Interviewer: The target is the PUA domain of tRNA-guanine(15) transglycosylase from Methanococcus vannielii.

Target sequence: KYRVIVDKSVEEFARAGKSVYSKFVINCDKELRPFEEVLVVNENDDLLAYGTNLLNSQELMEFDYGVAVNIRGGLK

Starting minibinder: ENQQKRPEELAAVIFSADDLTEEELRGKFEQAARKLKSDGIMKDDKSESMLREVAAAKSKDELVNIGQRHA

Structure prediction before any mutation:
Amino acid sequence: KYRVIVDKSVEEFARAGKSVYSKFVINCDKELRPFEEVLVVNENDDLLAYGTNLLNSQELMEFDYGVAVNIRGGLK
Amino acid sequence: ENQQKRPEELAAVIFSADDLTEEELRGKFEQAARKLKSDGIMKDDKSESMLREVAAAKSKDELVNIGQRHA
């Protein structure tokens, strides 16, 4: 599974199942395409959530608006 | 260190948006911009810019996007 890595500031919200906003993505797999299933992790590779990625890898790294990942489930 | 406080403060407001009206969300962002300035985390000109953007926003989506840009 491809991964989207998020900032520590939003870890609790991802674990709670809230969707991930684009600004808070700090890294991702370069091959990512929209509508692929992804694991959402922190910088320590701890699994936070899973869901549907909405953006390509460049957009994930560069956008500061909109939603990046629709979370289907958080992992506490 | 202080770099983490700005995204933490703004994320908390952004992720509360679904629970708030537009005016409540606007107020929370105004409060956050003033607090971040008061705490020395956000420069005066950045806080003033954020406050003007927040005042001009016409939807919760615009407010959230403003919050993201300043995080």

All structures and binding outcomes here are computed, not measured.

In the model, does changing the binder's F to Y at position 15 and Q to Y at position 68 tighten or loosen the complex?

Designer: It loosens the modelled complex greatly. In the parent, binder F15 on helix 1 sits against target V10, F13, K18, Y21 and F24. Binder Q68 on helix 4 hydrogen-bonds to the target backbone at S22, K23 and G66. The variant has no reliable placement, and this pair alone can't show which edit is responsible. The start remains the parent.

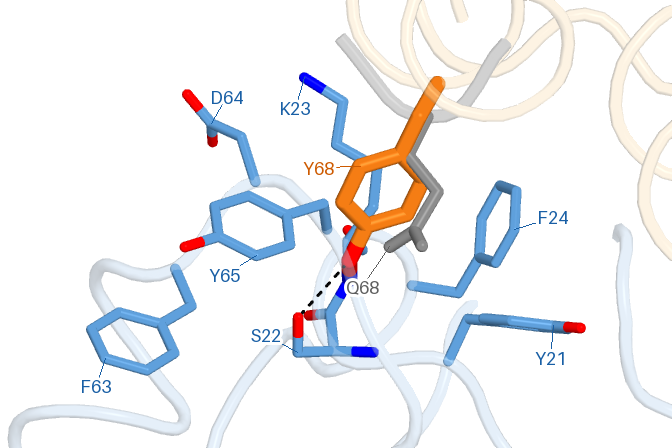
Q to Y at position 68 near target Y21, K23 and Y65, with the old side chain gray, the new one orange and target residues blue. Here and below, any dashes link polar atoms that lie close in one sampled model; the text follows the consensus of the predictions, so the two can differ.

Interviewer: Can I order F to Y at position 15 alone without worrying about losing binding?

Designer: Yes, predicted binding improves greatly, and this becomes the parent. The ring keeps target V10, F13, K18 and Y21, gives up F24 and a backbone hydrogen bond to K18, and gains hydrogen bonds to the backbone of S19 and Y21. Tyrosine probably suits this site because its hydroxyl satisfies polar groups beside a hydrophobic patch. This also traces the previous loss to the tyrosine at binder position 68.

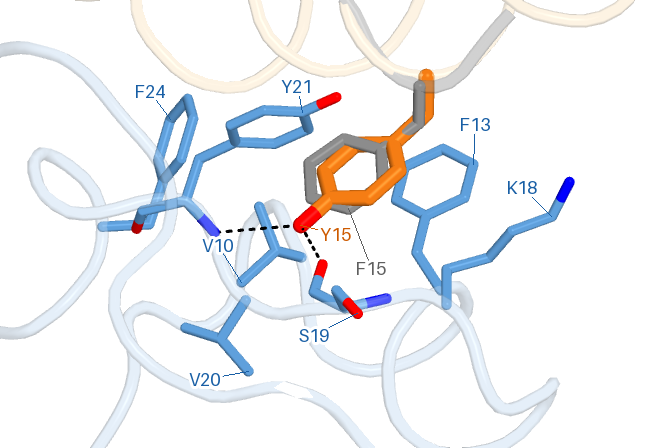
F to Y at position 15, with target V10, F13, S19 and Y21.

Interviewer: I'm tempted to drop Y to Q at position 15 with R to M at position 69. Would I miss a better binder?

Designer: No, drop it; predicted binding declines steeply. Glutamine can hydrogen-bond but has no ring to lay against target F13 and Y21, while methionine removes a positive charge beside target D64. Either could matter, and the model settles on no clear arrangement.

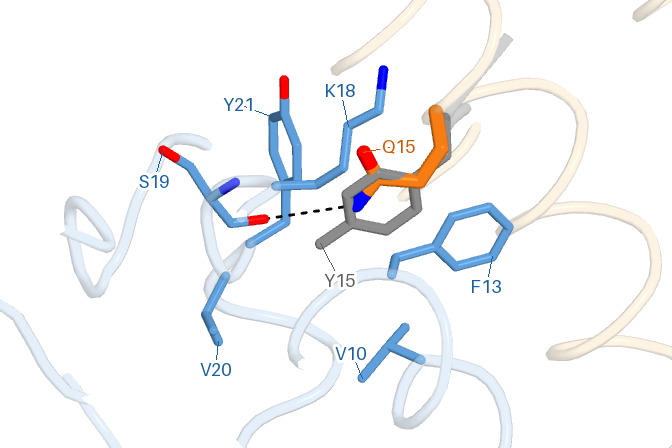
Y to Q at position 15, with target F13, K18 and Y21.

Interviewer: Is the variant with A to L at position 11 and Y to R at position 15 going to bind worse?

Designer: Yes, far worse in the prediction, with no dependable pose. The small binder A11 rests on target F24, where leucine might crowd. Arginine replaces the aromatic ring with a flexible, positive side chain near target K18, which may also be unfavorable.

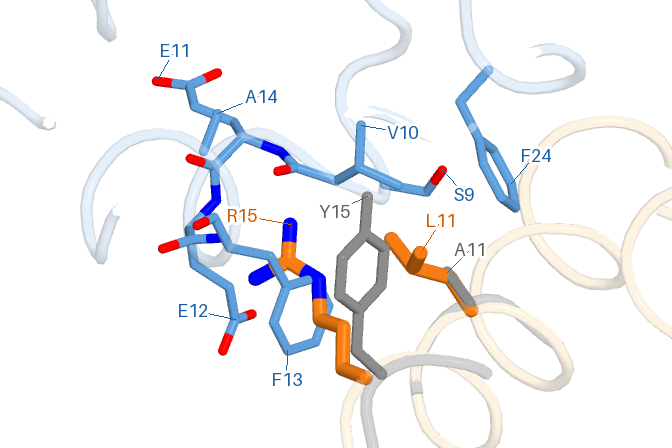
A to L at position 11 and Y to R at position 15, overlaid on the parent's pose near target V10, F13 and F24.

Interviewer: Does Q to S at position 4 with Q to K at position 68 tighten or loosen the modelled complex?

Designer: It loosens it sharply, leaving the predicted pose uncertain. Serine may be too short for the hydrogen bond that binder Q4 makes to target D7. Lysine, unlike glutamine, cannot both donate and accept hydrogen bonds, so it may match the target backbone around S22 and G66 poorly.

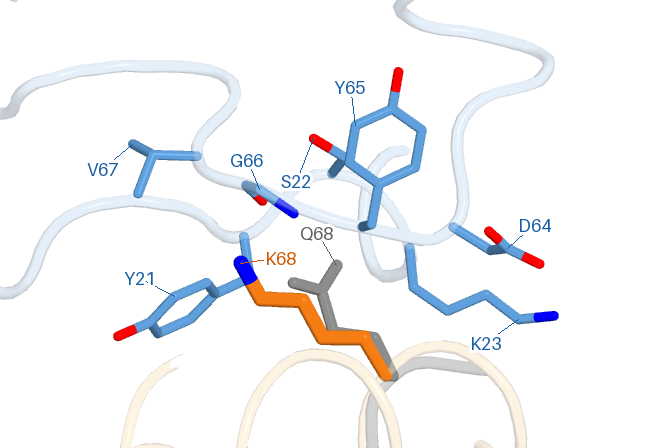
Q to K at position 68, overlaid on the parent's pose near target S22, K23 and G66.

Interviewer: Can I safely order Q to K at position 4 with Y to V at position 15?

Designer: No, binding is expected to drop a long way. Lysine could in principle pair with target D7, but there is no trustworthy pose to show it. Valine is hydrophobic, yet lacks both tyrosine's reach and its hydroxyl, so it plausibly leaves the patch around target F13 underfilled.

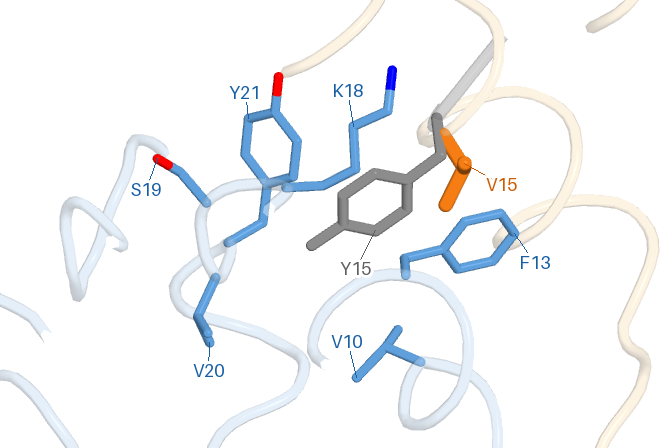
Y to V at position 15, overlaid on the parent's pose near target V10, F13 and Y21.

Interviewer: Would I miss a better binder by dropping I to M at position 14 with N to L at position 65?

Designer: No, predicted binding falls heavily. Binder M14 still meets target Y21 and F24. Binder L65 still lies against target Y65 but loses the hydrogen bond to G66. Elsewhere, binder Y15 loses its bond to target Y21, and binder Q68 its bonds to target S22 and K23. The interface seems to shift, though neither edit can be singled out.

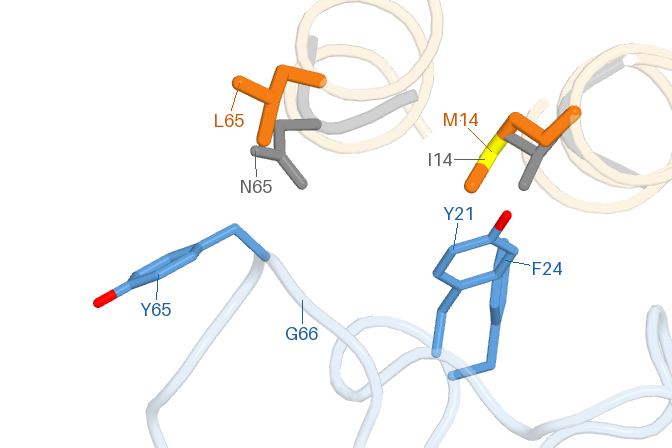
I to M at position 14 and N to L at position 65, with target Y21, F24, Y65 and G66.

Interviewer: Will P to R at position 7 with R to E at position 69 bind worse?

Designer: No, about equally in the model, so the parent stays. Arginine, like proline, only grazes target D7, S9 and F24. Binder E69 puts a negative charge near target D64, which would normally repel, yet the pair shows no net cost.

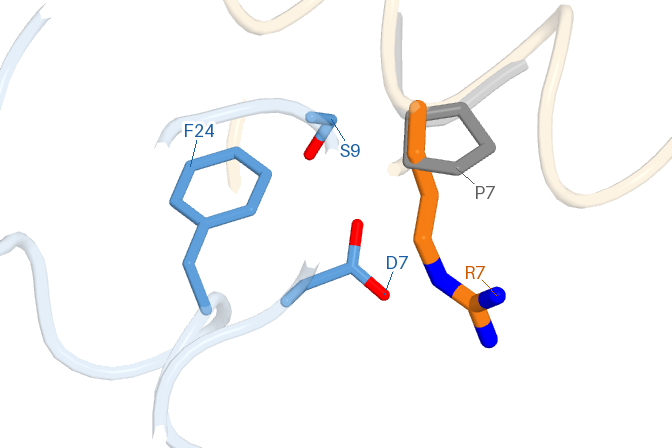
P to R at position 7, with target D7, S9 and F24.

Interviewer: Does Q to Y at position 4 with N to W at position 65 tighten or loosen the complex?

Designer: It loosens the computed complex severely, and no convincing pose emerges. Both edits replace a hydrogen-bonding amide with a bulky ring, one beside target D7 and the other beside target Y65 and G66. Crowding at either site is a possible cause.

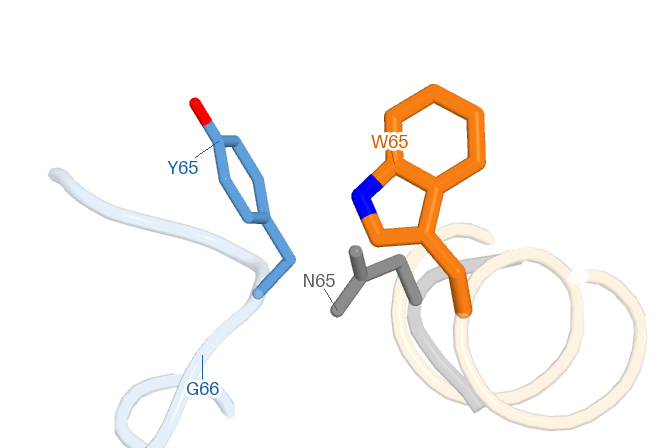
N to W at position 65, with target Y65 and G66.

Interviewer: Can I order P to K at position 7 with E to Q at position 30 without losing binding?

Designer: Yes, binding is predicted to improve, and both edits enter the parent. Where proline hardly reached the target, binder K7 forms a salt bridge with target D7. Binder position 30, on helix 2, has no lasting contact before or after. The bridge is an appealing explanation, but the edits aren't separated, and the earlier arginine formed no such bridge.

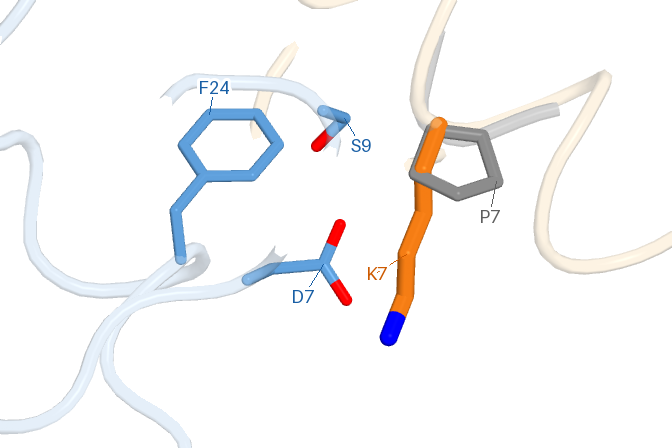
P to K at position 7, with target D7, S9 and F24.

Interviewer: I'm tempted to drop Q to R at position 4 with Q to L at position 68. Would I miss a better binder?

Designer: No, modelled binding is much weaker. Binder Q4 only brushes the target in this parent, and arginine finds no steady partner. Leucine lies against target Y21, K23, F24 and Y65 but loses glutamine's hydrogen bonds, suggesting that packing alone is a poor substitute. The binder's K7 salt bridge also disappears, as does its Y15 bond to target Y21.

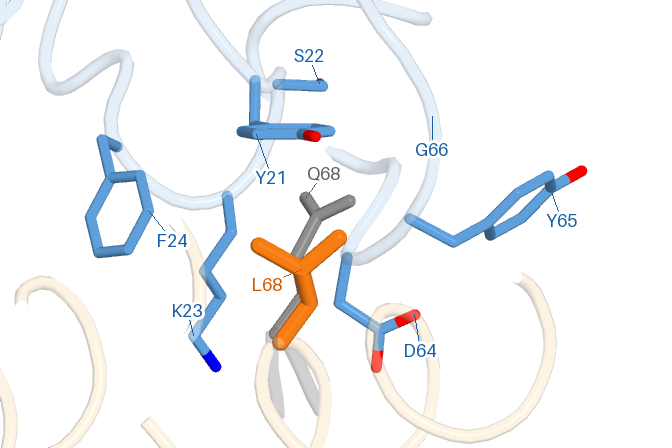
Q to L at position 68, with target Y21, K23, F24 and Y65.

Interviewer: Is D to Q at position 18 with Q to Y at position 68 going to bind worse?

Designer: Yes, far worse by prediction, and the binder can't be placed with confidence. Binder D18 has no regular target contact. The result fits the earlier loss with tyrosine at 68, whose ring may be too large for the space between target Y21 and Y65.

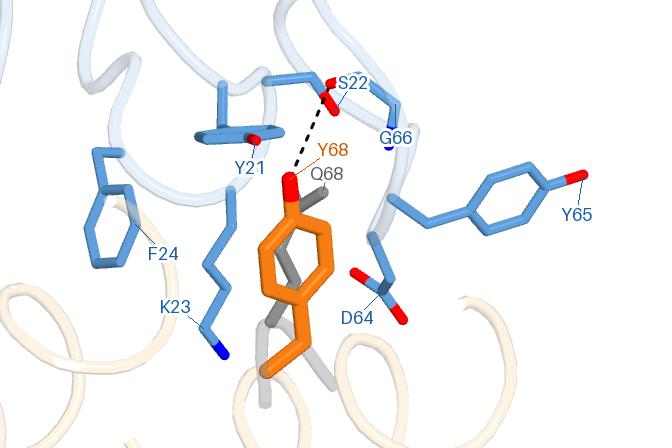
Q to Y at position 68, with target Y21, S22, K23 and Y65.

Interviewer: Does E to S at position 1 with S to A at position 47 tighten or loosen the complex?

Designer: It tightens the modelled complex, and this becomes the parent. Neither binder position, in the opening loop or on helix 3, touches the target consistently before or after, so contacts don't explain the gain. Alanine generally favors helices, but its role here is a guess.

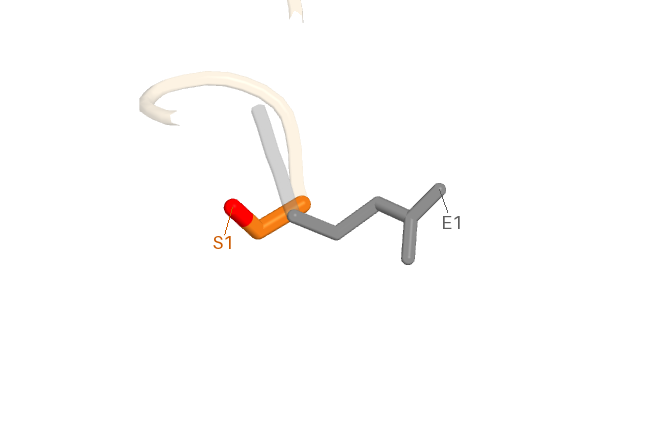
E to S at position 1, with no target residue close enough to draw.

Interviewer: Can I order Q to Y at position 68 with R to K at position 69 without worry?

Designer: No, predicted binding drops sharply, with no credible pose. Lysine preserves the positive charge that sat beside target D64, but that conservative edit evidently doesn't offset replacing the glutamine's amide with a ring.

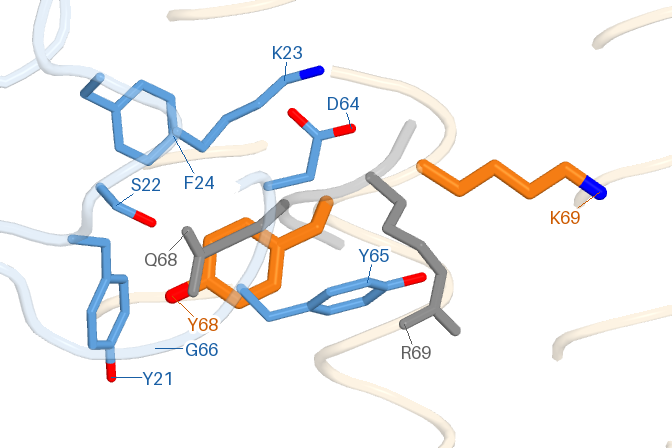
Q to Y at position 68 and R to K at position 69, with target K23, D64 and Y65.

Interviewer: If I drop A to K at position 12 with R to N at position 34, do I miss a better binder?

Designer: No, it is predicted to bind about the same, and the parent stays. Binder position 12 only skims target F13 with either side chain, and position 34 on helix 2 has no stable contact. Both probably lie outside the working interface.

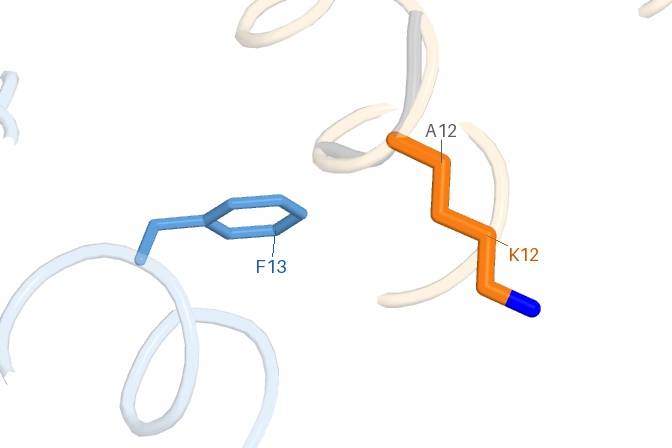
A to K at position 12, with target F13.

Interviewer: Is Y to E at position 15 going to bind worse?

Designer: Yes, far worse in the model, which finds no reliable pose. This single edit isolates the position. Glutamate removes the ring and would put a charge against target V10, F13 and Y21, where shedding its water is probably costly.

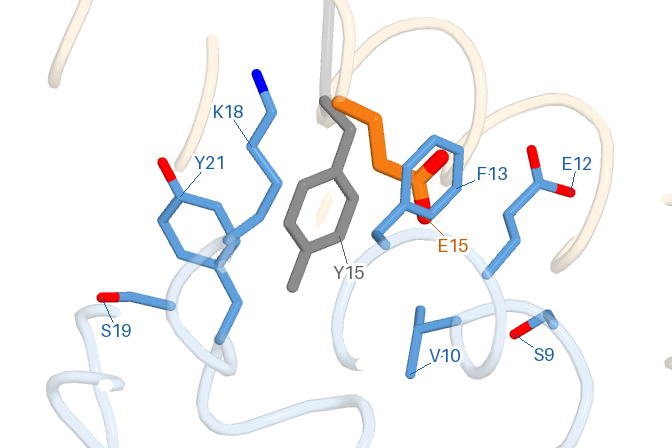
Y to E at position 15, overlaid on the parent's pose near target V10, F13, K18 and Y21.

Interviewer: Does Y to F at position 15 with Q to L at position 68 tighten or loosen the complex?

Designer: It loosens the predicted complex greatly. Phenylalanine keeps the ring packing but loses the bonds to target S19 and Y21. Leucine makes a backbone hydrogen bond to target K23, but none to S22 or G66, and binder N65 lets go of target Y65 and G66. Both edits strip polar groups that this surface appears to reward.

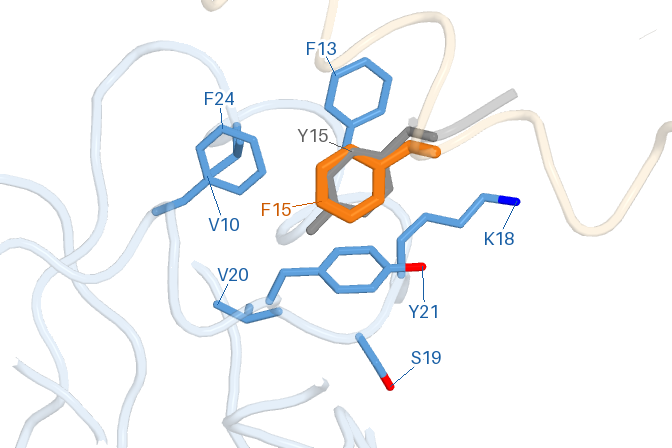
Y to F at position 15, with target F13, S19, Y21 and F24.

Interviewer: Can I order E to G at position 8 with N to V at position 65 without losing binding?

Designer: Yes, predicted binding holds steady, though the parent stays. Glycine gives up most of the contact with target S9. Valine keeps target Y65 but loses the bond to G66. As in the variant with leucine at 65, binder Y15 and Q68 lose bonds to target Y21, S22 and K23, and here binder K7 also nears the like-charged target K23. However, binder R69 gains a salt bridge with target D64 and a backbone hydrogen bond to K23, which may compensate.

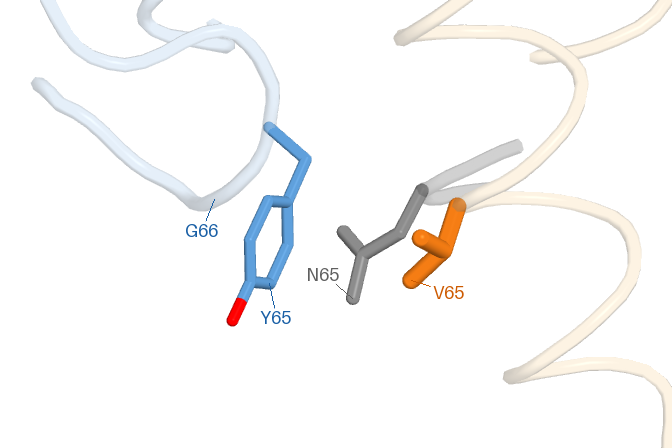
N to V at position 65, with target Y65 and G66.

Interviewer: Which design comes out best overall?

Designer: The one carrying E to S at position 1, P to K at position 7, F to Y at position 15, E to Q at position 30 and S to A at position 47. It is predicted to bind far better than the start, with a confidently modelled interface.

Its sequence: SNQQKRKEELAAVIYSADDLTEEELRGKFQQAARKLKSDGIMKDDKAESMLREVAAAKSKDELVNIGQRHA

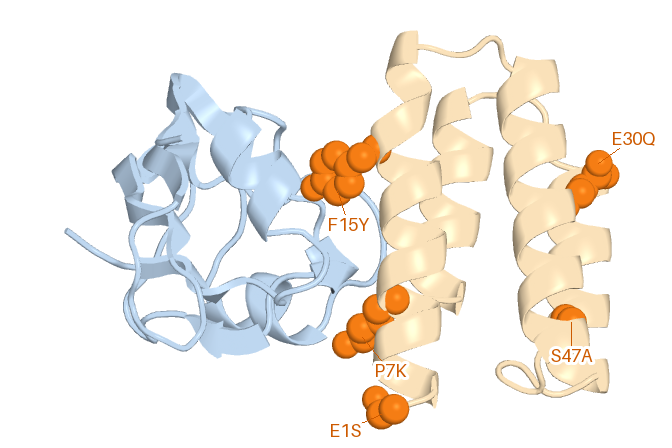
The whole final complex, with the target pale blue, the binder pale orange and side chains that differ from the start as orange spheres.

Interviewer: What does this target want from a binder?

Designer: The predictions favor two anchors that combine packing with hydrogen bonds to the target backbone. Tyrosine at binder position 15 covers target V10, F13, K18 and Y21 while bonding to S19 and Y21. Glutamine at binder position 68 fits against target Y21 and Y65 while bonding to S22, K23 and G66.

Around them, the binder's hydrophobic A11, I14, V64 and A71 cover target Y21 and F24. Lysine at binder position 7 can pair with target D7, though its benefit is seen only alongside another edit. Binder position 65 accepts the compact asparagine or valine, and position 69 appears tolerant of either charge.

The predictions argue against non-aromatic residues at binder position 15, and against tyrosine, leucine or lysine at 68. Leucine and tryptophan at 65 also deserve caution. Most of these warnings rest on paired edits; the firmest concern glutamate at 15 and tyrosine at 68.